The target is Group-specific protein from an unclassified Bacillus: MRTNLYFTIPTITDEYSTSTMPYTLKYDYWQPLVNYFIPKADTIEIHCWTEEEQILTELNNFFHGDGKIEENLAIFKGNLNLILEELVANHFSGTDSTFKWFTLNLLQSEILVFHSGHWATEFFVPEANDKEWEQLVRIMPKGKDWLRY

The starting antibody Fv, numbered sequentially along each chain (H: marks heavy, L: light, and target residues have no prefix): VH: DVQLQESGPSLVKPSQTLSLTCSVTGDSGFSRQWSWIRKFPGNRLEYMGYVYFDVMIFYNPSLKSRISITRDTSKNQYYLDLNSVTTEDTATYYCANGDFAYWGQGTLVTVSA VL: DIVLTQSPATLSVTPGNSVSLSCRASQSISNEVHWYQQKSHESPRLLIKYIRRRASGIPSRFRGRGRGTRFRLSINSVETEDFGMYFCQQKHGGLYTFGGGTKLEIK

All the structures and binding effects here are computer predictions, not laboratory measurements.

The first candidate combines Y to H at position H:52, V to L at H:55 and S to L at L:30, which badly hurts predicted binding. In the starting design, our baseline, H:Y52 hydrogen-bonds to N105 and rests against H115, H:V55 sits on L112 and P126, and L:S30 only grazes the target. The candidate cannot be placed reliably, so there are no new contacts to explain the loss.

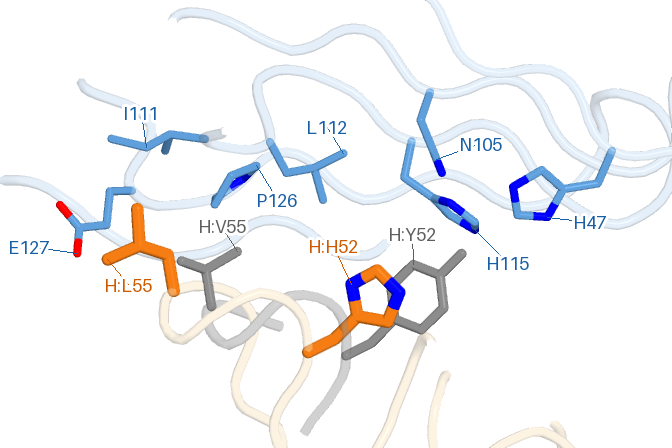
V to L at H:55 and Y to H at H:52 near N105, L112, H115 and P126, with old side chains gray, new ones orange and target residues blue. Each close-up shows one of several predicted models, with close polar atoms joined by dashes; the text goes by what most predictions agree on, which may be fewer bonds.

Looking at R to K at position H:32 with F to D at H:53, the predicted verdict is strongly unfavorable. H:K32 gains a salt bridge to E45 where the arginine had no steady contact. However, H:F53 lay against N105, L107 and L112, and the aspartate merely brushes L112. A negative charge plausibly suits this leucine patch poorly, though either replacement could contribute.

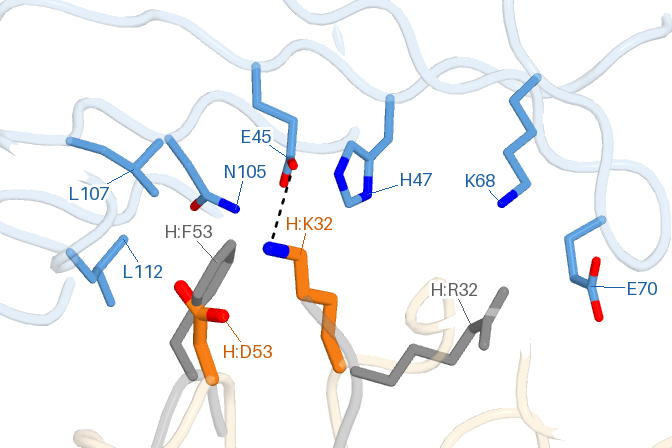
F to D at H:53 and R to K at H:32, with target E45, N105, L107 and L112.

If you make D to R at position H:27, S to N at H:31 and F to N at H:53, the binder is expected to bind about equally well. The first two positions had no steady contacts; now H:R27 approaches the similarly charged K68 and H:N31 skims E45. H:N53 keeps only the L112 contact, which suggests that a smaller, uncharged residue is tolerable there.

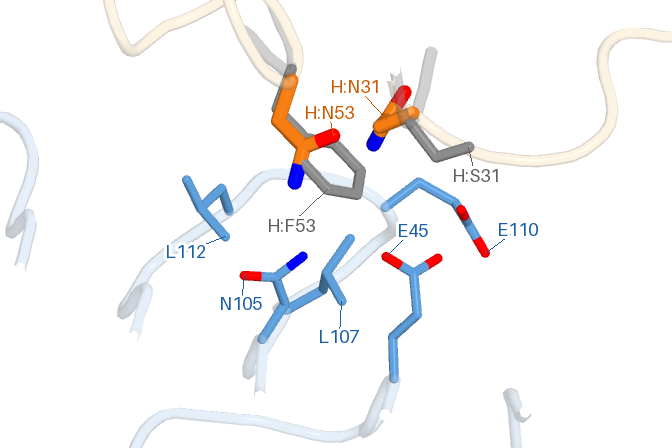
F to N at H:53 and S to N at H:31, with target E45, N105, L107 and L112.

If I had to sum up the prediction for N to D at position L:31 plus E to R at L:32 in a word, it'd be better. L:E32 held a negative charge beside E122, whereas arginine forms a salt bridge with it and still leans on H118. L:D31 keeps the hydrogen bonds to T20 and H118, loses one to the T18 backbone and adds packing against H118. I suspect relief of the repulsion matters, although the replacements are not tested separately. Both enter the baseline.

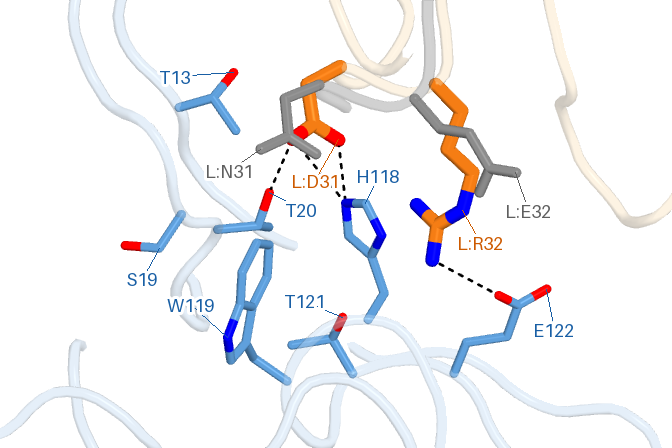
N to D at L:31 and E to R at L:32, with target T13, T20, H118 and E122.

The variant with F to Y at position H:53 and S to R at L:30 probably binds about as strongly as the baseline, going by the prediction. The tyrosine keeps the ring against L107 and L112, gives up N105 and hydrogen-bonds to E45. L:R30 hydrogen-bonds to T121, where serine hardly reached the target. These added bonds bring no evident gain, and the baseline stands.

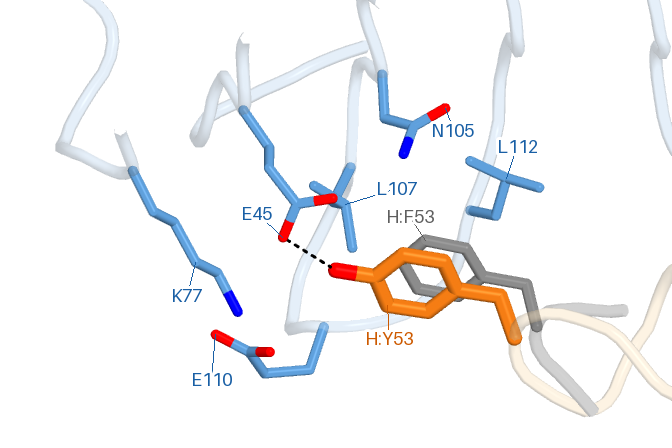
F to Y at H:53, with target E45, N105, L107 and L112.

Introduce R to K at position H:32, M to S at H:56 and G to E at L:94, and what you get is a decline in predicted binding. In this baseline H:R32 has a salt bridge to E45, which lysine loses. H:M56 covered Y6 and F124, while the short serine reaches only F124. L:E94 gains contact with Y6, L147 and Y149, where glycine just grazed Y6, but apparently that does not compensate.

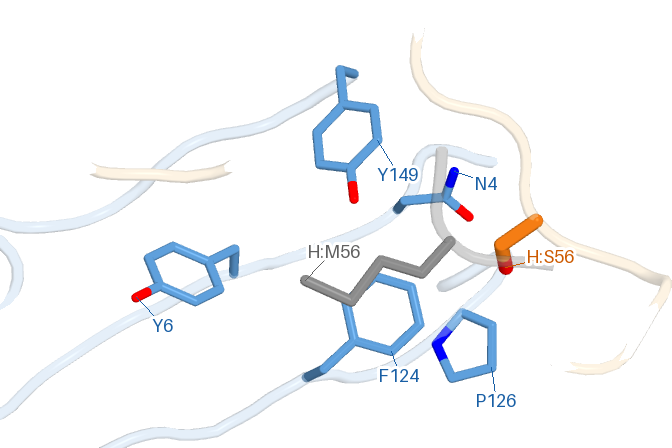
M to S at H:56, with target Y6, F124 and Y149.

The next candidate carries F to E at position H:30, Y to F at H:102 and K to Y at L:49, which together hurt modelled binding. H:F30 lay across K68, I75 and K77; glutamate instead sits against E70, potentially an awkward pairing of acids. L:Y49 keeps W49 and reaches N72 but loses the lysine's hydrogen bond to the E71 backbone. Either change may outweigh the closer fit of H:F102 against E71.

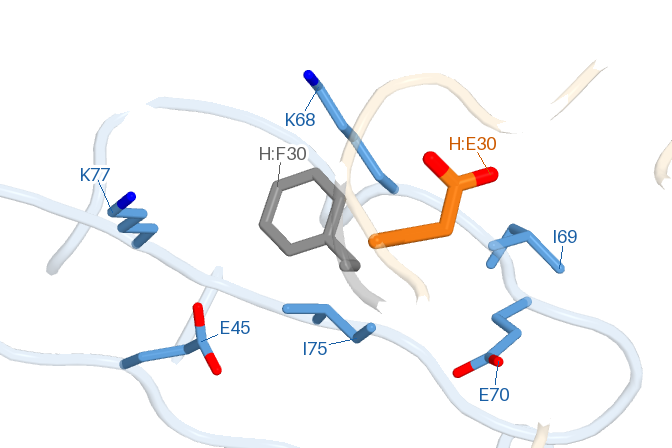
F to E at H:30, with target K68, E70, I75 and K77.

For F to L at position H:53, Y to T at L:50 and R to D at L:53, the computed verdict is unfavorable. H:L53 retains only L112, and threonine gives up the tyrosine's packing against W49, F102 and H118. L:R53 touched W49, bonded to the T18 backbone and paired with E51, while aspartate makes no steady contact. The binder also shifts on the target, so blame is hard to assign, but uncovering that aromatic patch looks costly.

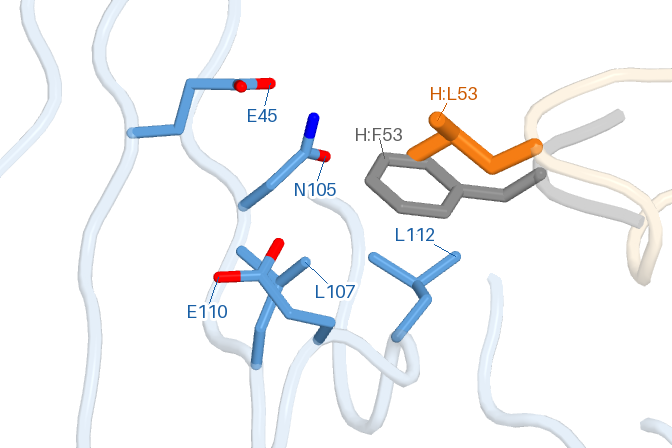
F to L at H:53, with target N105, L107 and L112.

If V to L at position H:55 and I to T at H:57 are made, the binder is predicted to bind worse. Valine touched both L112 and P126, but the longer leucine holds only P126. H:57 bonds to Y149 through its backbone, and threonine preserves that. The contacts therefore point tentatively to a poorer fit at H:55.

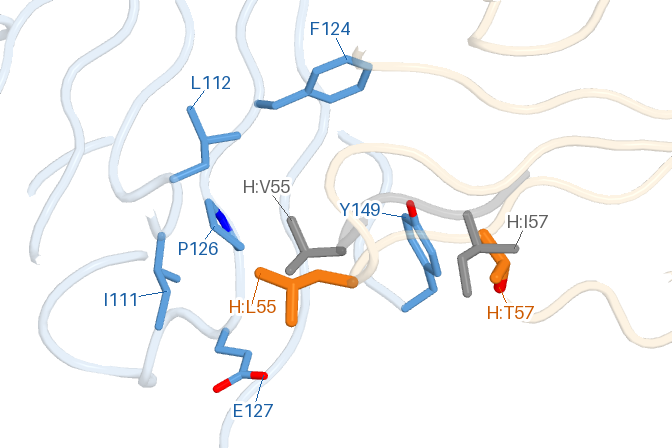
V to L at H:55 and I to T at H:57, with target L112, P126 and Y149.

Summing up M to Y at position H:56 with Y to H at L:50, the prediction is much worse. L:H50 preserves the packing against W49, F102 and H118 and adds a hydrogen bond to H118. H:Y56 keeps F124 but trades Y6 for Y149. Around it, H:F53 loses L107, H:V55 loses P126 and H:I57 loses its bond to Y149. My inference is that the bulky ring unsettles a loop that accommodates flexible methionine.

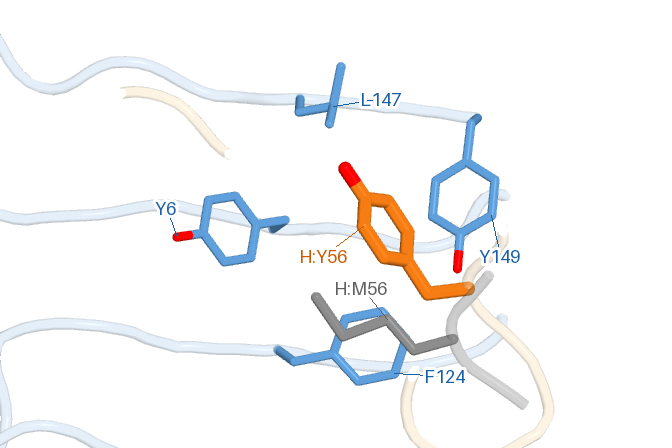
M to Y at H:56, with target Y6, F124, L147 and Y149.

The variant with F to S at position H:30, F to Y at H:53 and G to M at L:94 is predicted to bind more strongly. H:S30 exchanges the ring's contacts with K68, I75 and K77 for a hydrogen bond to E70, and nearby H:R32 gains a salt bridge to E70 and contact with H47. H:Y53 again bonds to E45, while L:M94 lays a nonpolar chain across Y6, L147 and Y149, which glycine cannot do. Since the tyrosine also appeared in a neutral candidate, the other two may matter more. All three join the baseline.

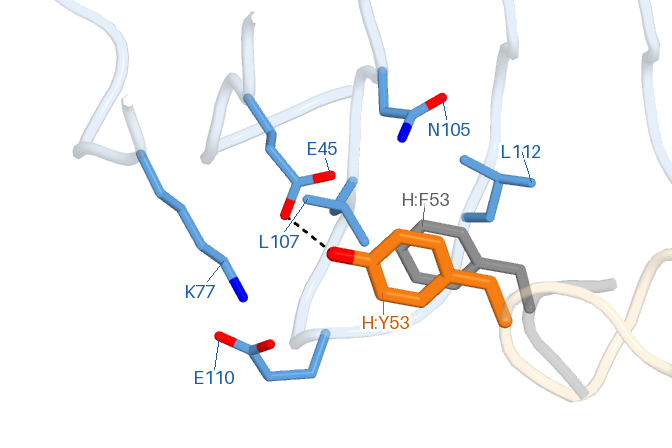
F to Y at H:53, with target E45, K77, L107 and L112.

Introduce Y to I at position H:52 and D to N at L:31, and you get a steep decline in computed binding. H:Y52 bonded to N105 and nestled against L112 and H115; isoleucine, with neither ring nor hydroxyl, holds none of them. L:N31 keeps the T20 bond but lets go of T13 and H118. Asparagine made those contacts in the starting design, so I suspect the missing tyrosine more.

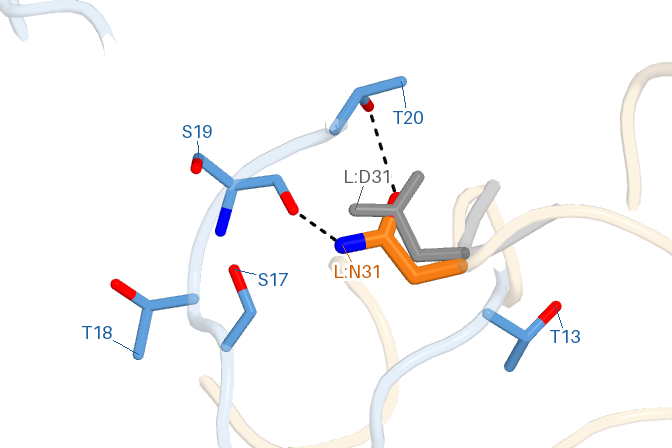
D to N at L:31, with the old binder overlaid on the new pose, beside target T13, T18 and T20.

Another candidate pairs D to N at position H:99 with R to I at L:32, which neither helps nor hurts predicted binding appreciably. H:N99 settles against E71, which aspartate only skimmed. L:I32 stays on H118 but loses the salt bridge to E122. That bridge thus looks dispensable, and avoiding an acid at L:32 may count for more, unless H:N99 is masking a loss. Neither replacement is kept.

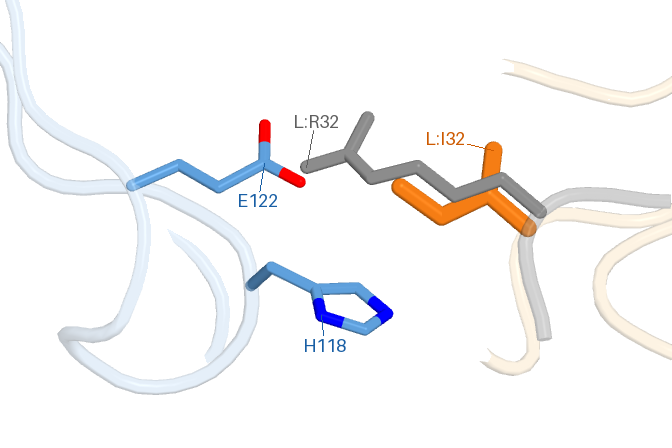
R to I at L:32, with target H118 and E122.

Looking at R to Q at position L:53 and G to T at L:93, the modelled verdict is strongly unfavorable. Glutamine stays against W49 but loses the E51 salt bridge and the T18 backbone bond. Threonine loses the glycine's backbone hydrogen bond to Y6, and nearby L:K91 parts from E122. Both the missing charge and a disturbed loop around L:93 are plausible causes.

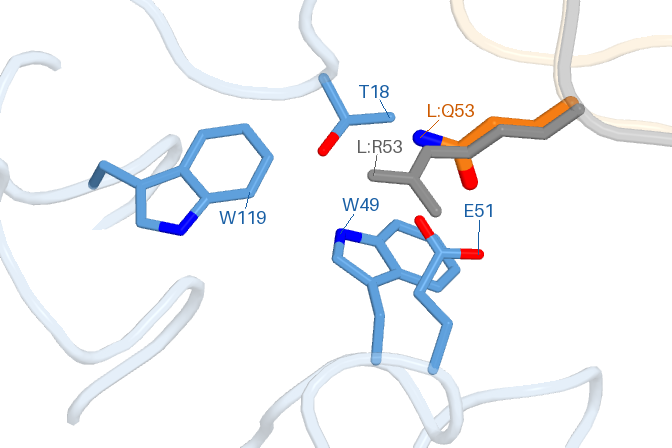
R to Q at L:53, with target T18, W49 and E51.

The variant with Y to N at position H:52 and R to K at L:52 is expected to bind less strongly. Like isoleucine, asparagine replaces none of the tyrosine's contacts with N105, L112 and H115. L:K52 loses the arginine's bond to the E15 backbone and only brushes T18. Both new side chains may simply lack the reach.

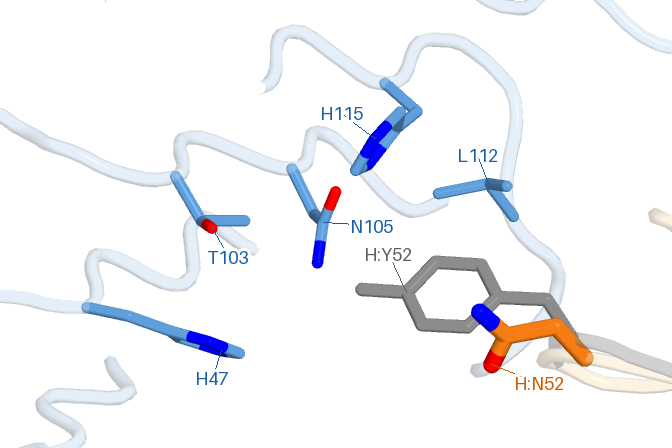
Y to N at H:52, with target N105, L112 and H115.

The best design overall carries F to S at H:30, F to Y at H:53, N to D at L:31, E to R at L:32 and G to M at L:94. Its interface is confidently modelled, and it is predicted to bind far better than the start.

Its sequence is: VH: DVQLQESGPSLVKPSQTLSLTCSVTGDSGSSRQWSWIRKFPGNRLEYMGYVYYDVMIFYNPSLKSRISITRDTSKNQYYLDLNSVTTEDTATYYCANGDFAYWGQGTLVTVSA VL: DIVLTQSPATLSVTPGNSVSLSCRASQSISDRVHWYQQKSHESPRLLIKYIRRRASGIPSRFRGRGRGTRFRLSINSVETEDFGMYFCQQKHGMLYTFGGGTKLEIK

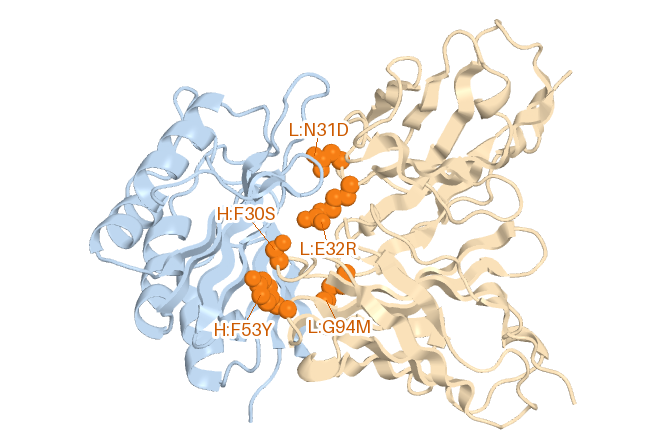
The whole final complex, with the target pale blue, the binder pale orange and side chains that differ from the start as orange spheres.

So what does this target want? Every candidate changes several residues at once, so preferences at single positions are inferences. On the heavy chain, the predictions favor tyrosine at H:52 against N105 and H115, and an uncharged residue at H:53, where tyrosine serves both the leucine patch and E45. They also favor compact valine at H:55, flexible methionine at H:56, and serine at H:30 with arginine at H:32 facing the acidic E45 and E70.

On the light chain, they favor aspartate at L:31 bonding to T20 and H118, a non-acidic residue at L:32, and tyrosine at L:50 on the aromatic patch. Positive side chains at L:49, L:53 and L:91 meet E71, E51 and E122, while glycine at L:93 and methionine at L:94 engage the surface around Y6.

The predictions argue against placing acids near the target's glutamates, removing the H:52 tyrosine or the L:53 arginine, enlarging H:55 or L:93, and making H:56 either tiny or bulky.